# Tuning a helical minibinder against ribosomal protein uL24

The target was uL24, a protein of the large ribosomal subunit. Its site mixed basic side chains with hydrophobic patches, spread over loops, strands and a short helix. The starting design, a 94-residue minibinder, met it through helices 1 and 3.

Target sequence: MATNNGAGKARHKFHVKKGDTVQVISGKDKGKVGKVSEVLPTAGKVIVEGVNMQTKHVKPQGDQQGQTLRREAPIYSCKVMLYSDKKKQASRVGHTVTDAGKKVRVLKKTGEILDK

Starting binder: SYYDLLAAVLFFQELFNEAEGNGKRFGQAAEEIAEEMIENPNHPVEEYEDFLLMMENQYDVRIDYIESPEERRRIERAFRRFVRRMRRLIRRLQ

Modelled complex:
């Protein structure tokens, strides 16, 4: 579990959450779309499925054979935008208040509510 | 080069984190950075377009967490002006 001494502060630092679909808007992976698999609050970074793939070569040790591993490395959260599957495009995020008084994220381009 | 565009986005991230009670400082920084970029553009236009998208997305999330209405409006005006100046730069570089 994340240590969350300031629960509201951690939520306020990121425009995306684990499970969101995002598009990379800058750098070598610009244009790629994927789900956020992790949010790293201390680093201000996210891990996105299929984005920033790195190859790690694990040397042979003892009885174990060496191998090649591929995995996503973190990227700065500012490099991603929320992505609308309906409109097939990245969207800026806004907020609205539900009837229950809860503040939730909304995609500006589509009106889609992201938080339940 | 005068500014790394990612570094500028991260600097504004810090300004937003401290914006409550510091709207004038936010406005001054936004004006200074825009002026420098306008006077010394040294990136492809596509990179300025990407930069502006990163800035706008960041703004959309963070502006709603400025509790003081007066500070929020001050920052909104400063950011709107920043966006207009950057869009003008982008058109000039086309």

All structures and outcomes here came from computational prediction, and none was measured in an assay. Each round tested one binder substitution against the incumbent, the best design up to that point.

## Around the target's Tyr76, Met81 and Arg92

Round 1 changed Leu10 to Tyr in helix 1, where the leucine lay against the target's Tyr76. The modeled complex suggested essentially unchanged binding, so the incumbent stayed. Tyr10 kept that contact, while the binder's Tyr2 gained a hydrogen bond to target Ser26 and its Leu6 left target Lys79. The position apparently had room for a ring but little use for one.

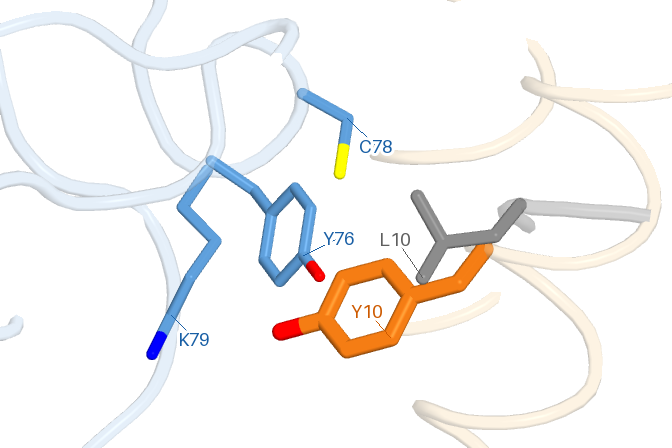
Leu10 to Tyr beside target Tyr76, Cys78 and Lys79, with the old side chain gray, the new one orange and target residues blue. Throughout, dashed lines are the polar contacts of just the one model drawn; the text goes by what most predictions agree on, which may be fewer bonds.

Round 2 changed Tyr59 to Glu in helix 3, replacing a ring that only grazed the target's Arg92. The model indicated a far weaker interface, and the substitution was dropped. No reliable pose emerged. So faint a contact could not explain the loss; the tyrosine may have supported the binder's own fold.

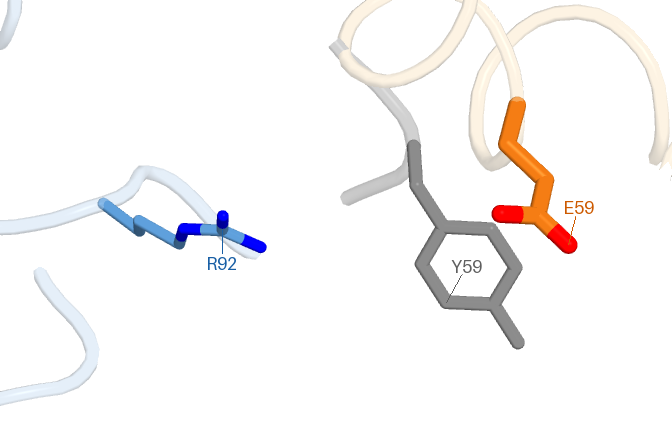
Tyr59 to Glu near target Arg92.

Round 3 changed Asp60 to Pro. This helix 3 aspartate rested on the target's Arg92, Val93 and Lys108, forming salt bridges with the arginine and lysine. Predicted affinity fell far below the incumbent's, and the variant could not be placed with confidence. Proline removed the charge and, lacking a backbone NH, probably disrupted the helix too.

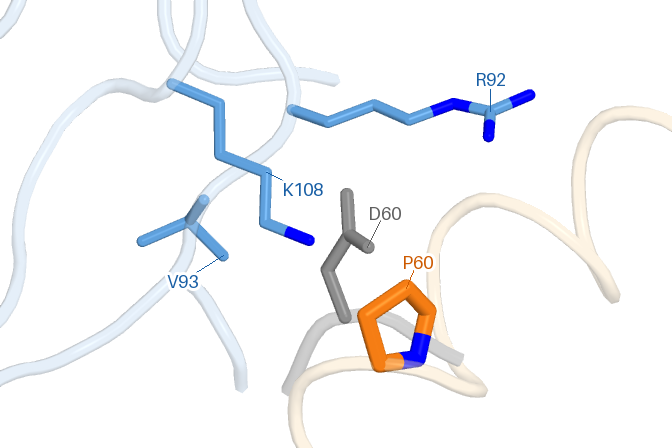
Asp60 to Pro with target Arg92, Val93 and Lys108.

Round 4 changed Leu53 to Trp, at a helix 3 position that leaned on the target's Met81. The modeling suggested much looser binding than the incumbent's. With no dependable pose to inspect, the likeliest explanation was that the bulky indole did not fit the leucine's space.

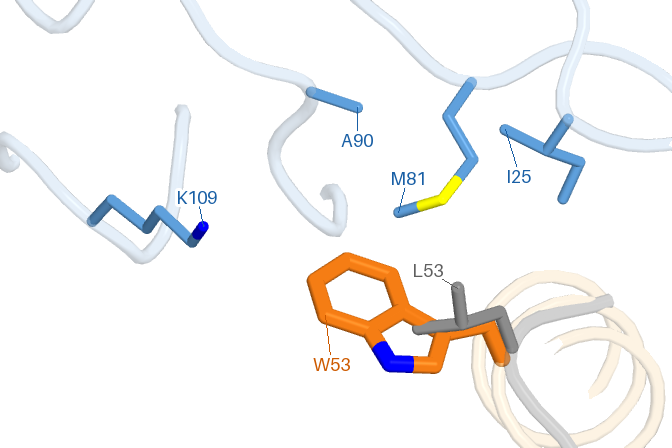
Leu53 to Trp among target Ile25, Met81, Ala90 and Lys109.

Round 5 changed Leu53 to Tyr at the same Met81 contact. The model reported a weaker interface, though the loss was smaller than with tryptophan, and Leu53 stayed. The pose was again uncertain. Together, the two aromatics suggested a spot better suited to a compact aliphatic side chain.

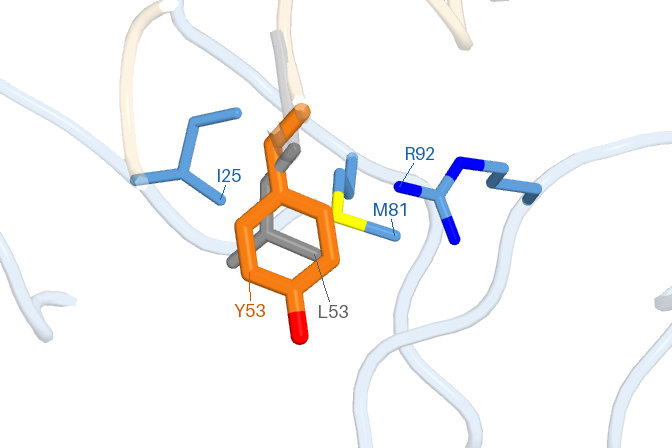
Leu53 to Tyr near target Ile25, Met81 and Arg92.

Round 6 changed Leu10 to Met, revisiting the contact with target Tyr76. Predicted affinity stayed about level, and the incumbent was retained. Methionine lay on Tyr76 as leucine had, implying that several sizeable hydrophobic side chains could serve here.

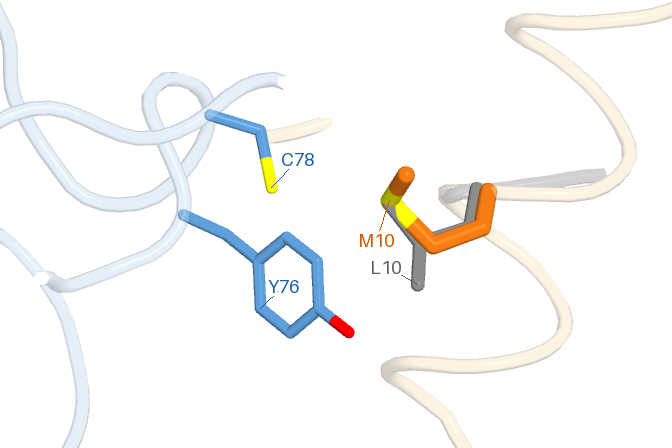
Leu10 to Met beside target Tyr76 and Cys78.

Round 7 changed Asp60 to Glu, lengthening the acid that met target Arg92, Val93 and Lys108. The modeled complex suggested looser binding, so Asp60 remained. Glu60 preserved the salt bridges but no longer nestled against Val93 or Lys108, and the binder's Glu56 lost its packing on Arg92. Charge alone seemed insufficient; the shorter acid probably fitted more closely.

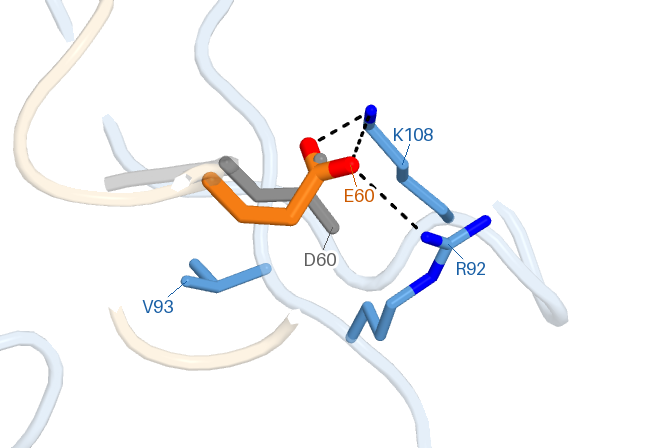
Asp60 to Glu with target Arg92, Val93 and Lys108.

## Along the faces of helices 1 and 3

Round 8 changed Asn17 to Arg in helix 1, where the asparagine had no persistent target contact. The model indicated a stronger interface, and the variant became the incumbent. Arg17 lay along the target's Lys9 and His12, hydrogen bonding to His12 and the Ala10 backbone. The binder's Gln13 also bonded to His12, and its Asn57 to the target's Cys78 backbone. Arginine's reach and hydrogen bond donors apparently outweighed the like charge of Lys9.

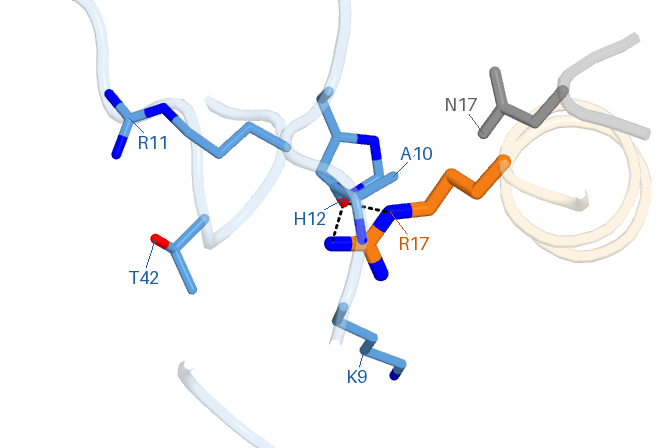
Asn17 to Arg near target Lys9, Ala10, Arg11, His12 and Thr42.

Round 9 changed Asn57 to Gln in helix 3. The asparagine touched the target's His15 and hydrogen bonded to the backbone of Cys78 and Val80. Predicted affinity rose, and Gln57 joined Arg17 in the incumbent. Glutamine kept those interactions while adding a hydrogen bond to His15 and packing on Cys78, so its extra methylene probably helped it bridge the site. The pose also shifted: the binder's Tyr2 met target Tyr76 and its Asp50 met Ser26 and Cys78, while its Val9, Leu10 and Gln13 lost packing contacts.

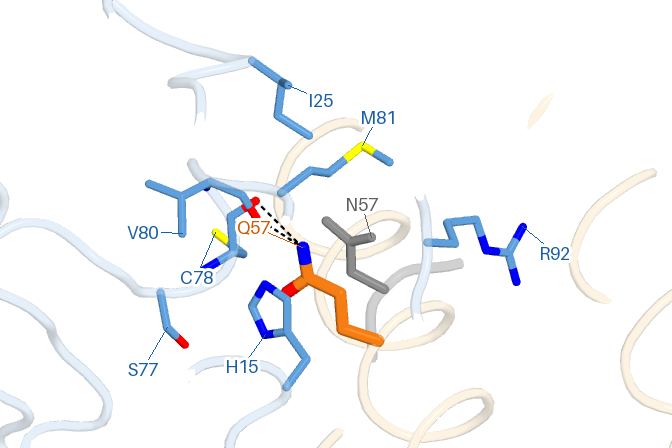
Asn57 to Gln among target His15, Ile25, Ser77, Cys78, Val80, Met81 and Arg92.

Round 10 changed Glu56 to Asn, replacing a helix 3 acid that lay against target Arg92 in a salt bridge. The modeling suggested looser binding, and Glu56 was kept. Asn56 still touched Arg92 but could not pair with its charge, a plausible cause of the loss. The binder also shifted, giving up its recent Tyr2 and Asp50 contacts.

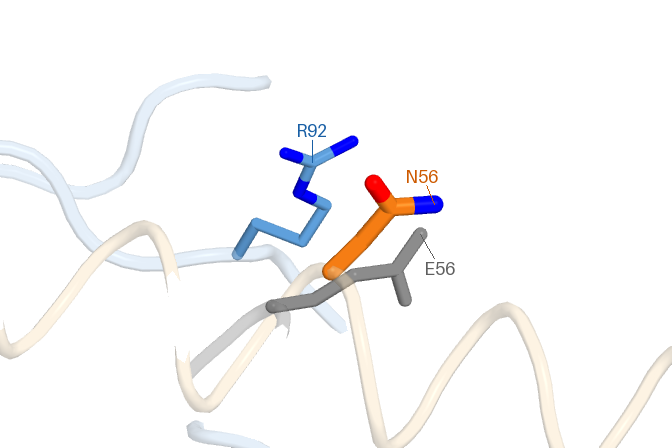
Glu56 to Asn beside target Arg92.

Round 11 changed Asp60 to Trp. By then the aspartate's packing and salt bridge involved only target Arg92. The model showed a much weaker interface, and the incumbent stood. Trp60 lay on Arg92 without a salt bridge, and the pose moved, again costing the Tyr2 and Asp50 contacts. With the proline and glutamate results, this pointed to a need for both small size and negative charge.

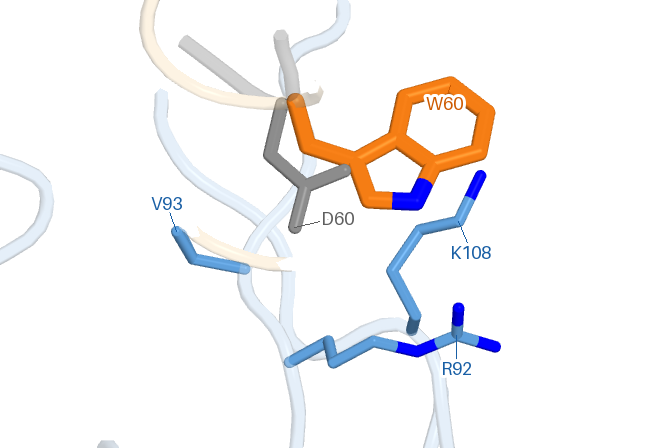
Asp60 to Trp with target Arg92, Val93 and Lys108.

Round 12 changed Val61 to Ile in helix 3. The valine sat against the target's Lys13 and His15, with its backbone hydrogen bonded to Lys13. Predicted affinity rose, and Ile61 was carried forward with Arg17 and Gln57. Isoleucine lost the backbone bond but reached Phe14 as well, likely filling the hydrophobic space better. In the shifted pose, the binder's Tyr3, Leu10 and Phe11 settled on target Ala7, His12 and Thr3, respectively, while its Asp50, Glu56 and Arg62 each gave up a contact.

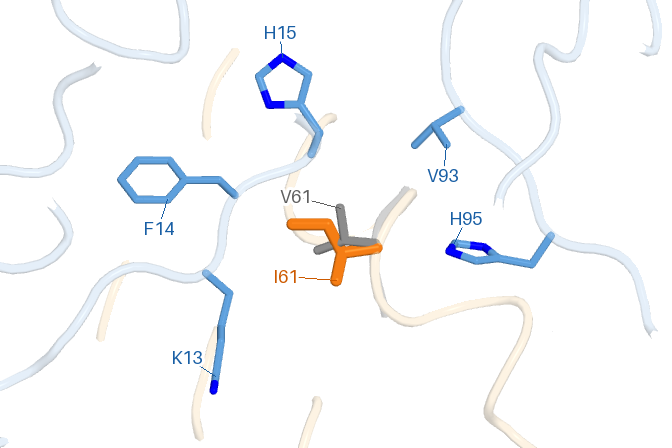
Val61 to Ile among target Lys13, Phe14, His15, Val93 and His95.

## Helix 4 and the flanks of the site

Round 13 changed Glu71 to Asp in helix 4, where the glutamate made no lasting contact with the target. The modeled complex suggested no real change in binding, so the incumbent stayed. Asp71 was equally detached. The binder's Tyr3 and Phe11 lost their contacts with the target's N-terminal tail, which suggested that these contributed little.

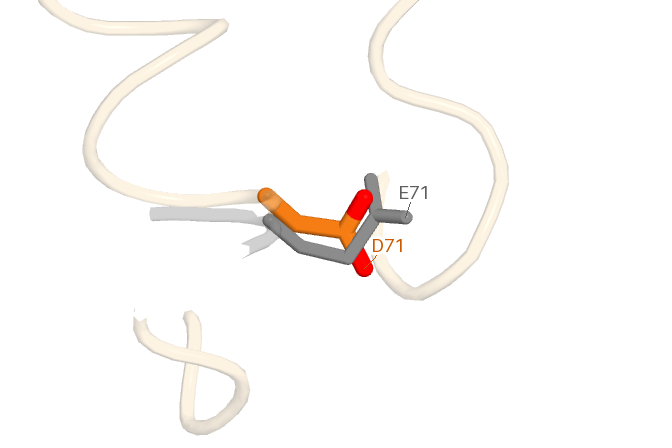
Glu71 to Asp, with no target residue close enough to be drawn.

Round 14 changed Gln13 to Thr in helix 1. The glutamine lay on the target's His12 and Lys13 and hydrogen bonded to the backbone of Arg11 and Lys13. The model indicated a weaker interface, and Gln13 was retained. Thr13 made no stable contact, presumably being too short to reach the loop. The pose shifted, and the binder's Tyr3, Leu10 and Phe11 lost packing too.

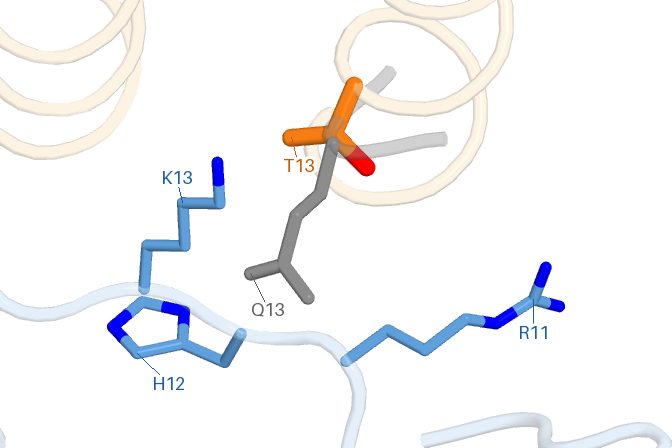
Gln13 to Thr near target Arg11, His12 and Lys13.

Round 15 changed Tyr65 to Asp, replacing a helix 3 ring that rested on the target's His95 and Lys103. Predicted affinity fell relative to the incumbent, which stayed. Asp65 formed a salt bridge with Lys103 but gave up the packing. An exposed ion pair was apparently a poor trade for the ring's broad surface.

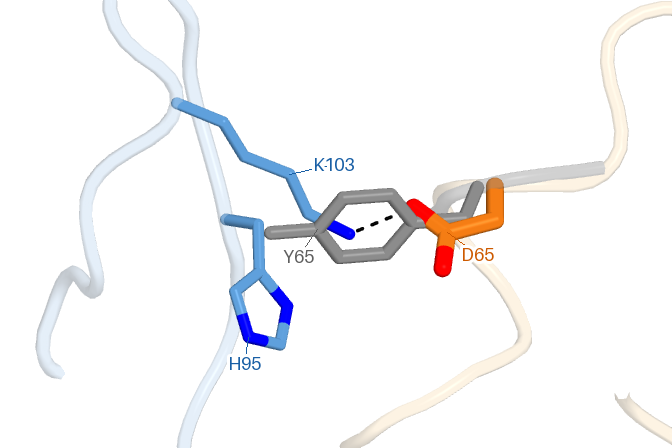
Tyr65 to Asp beside target His95 and Lys103.

Round 16 changed Met54 to Gly in helix 3, removing a side chain that lay across target Tyr76 and Cys78. The modeling suggested roughly unchanged binding, and the incumbent kept Met54. Gly54 only brushed Cys78, and helix 1 lost some packing. New contacts from the binder's Asp50 to target Ser26, and from its Glu56 and Asp60 to Arg92, may have compensated.

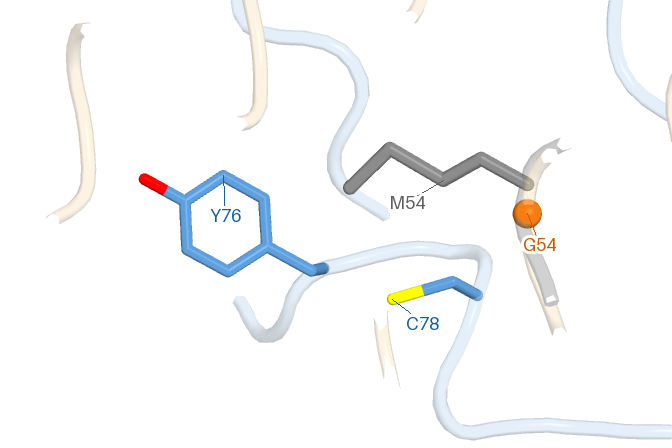
Met54 to Gly near target Tyr76 and Cys78.

Round 17 changed Leu10 to Thr. The leucine now sat against the target's Ala7, Ala10 and His12. The model reported a weaker interface, so Leu10 stayed. Thr10 held no regular contact, and the binder's Gln13 lost its bond to the target's Arg11 backbone. Since tyrosine and methionine had been tolerated in the earlier pose, threonine was probably too small and polar.

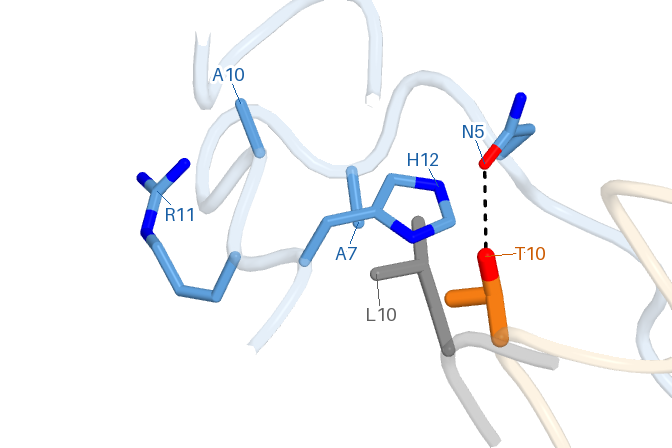
Leu10 to Thr near target Asn5, Ala7, Ala10, Arg11 and His12.

Round 18 changed Met37 to Leu in helix 2, where the methionine touched the target's Met1. Predicted affinity fell, and the incumbent stood. Leu37 no longer held Met1, and the tail contacts of the binder's Tyr3 and Phe11 disappeared. Those had also vanished harmlessly in round 13, so methionine's longer, flexible reach was the more plausible factor.

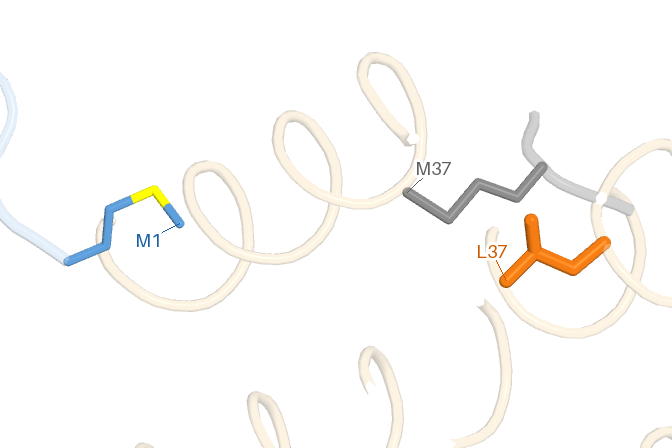
Met37 to Leu near target Met1.

## The assembled interface

The best design was the incumbent from round 12, carrying Asn17 to Arg, Asn57 to Gln and Val61 to Ile. It had a confidently modeled interface and was predicted to bind far better than the start. Arg17 no longer showed a steady target contact, leaving its final role uncertain.

Final binder: SYYDLLAAVLFFQELFREAEGNGKRFGQAAEEIAEEMIENPNHPVEEYEDFLLMMEQQYDIRIDYIESPEERRRIERAFRRFVRRMRRLIRRLQ

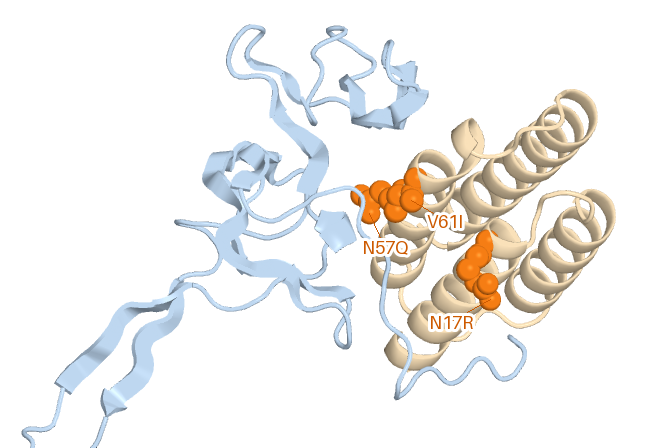
The final complex, with the target pale blue, the binder pale orange and side chains that differ from the start as orange spheres.

## What uL24 wants from a binder

On binder helix 3, the predictions favored Gln57 bridging the target's His15 and the Cys78 and Val80 backbone, with Ile61 against Lys13, Phe14 and His15. They also favored a compact leucine at 53, an acid at 56, a short acid at 60 facing target Arg92, and Tyr65 on target His95 and Lys103. Tyr59 was worth keeping despite its slight contact.

Toward the target's N-terminal region, they favored a sizeable hydrophobic side chain at binder position 10, long hydrogen bond donors at 13 and 17, and methionine at 37. Positions 54 and 71 tolerated the substitutions tried.

The predictions argued against aromatics at 53, proline or extra bulk at 60, and shorter side chains at 10 and 13. Although the target is basic, replacing either helix 3 tyrosine with an acid lowered predicted affinity, so charge pairing appeared useful only where the shape also fitted.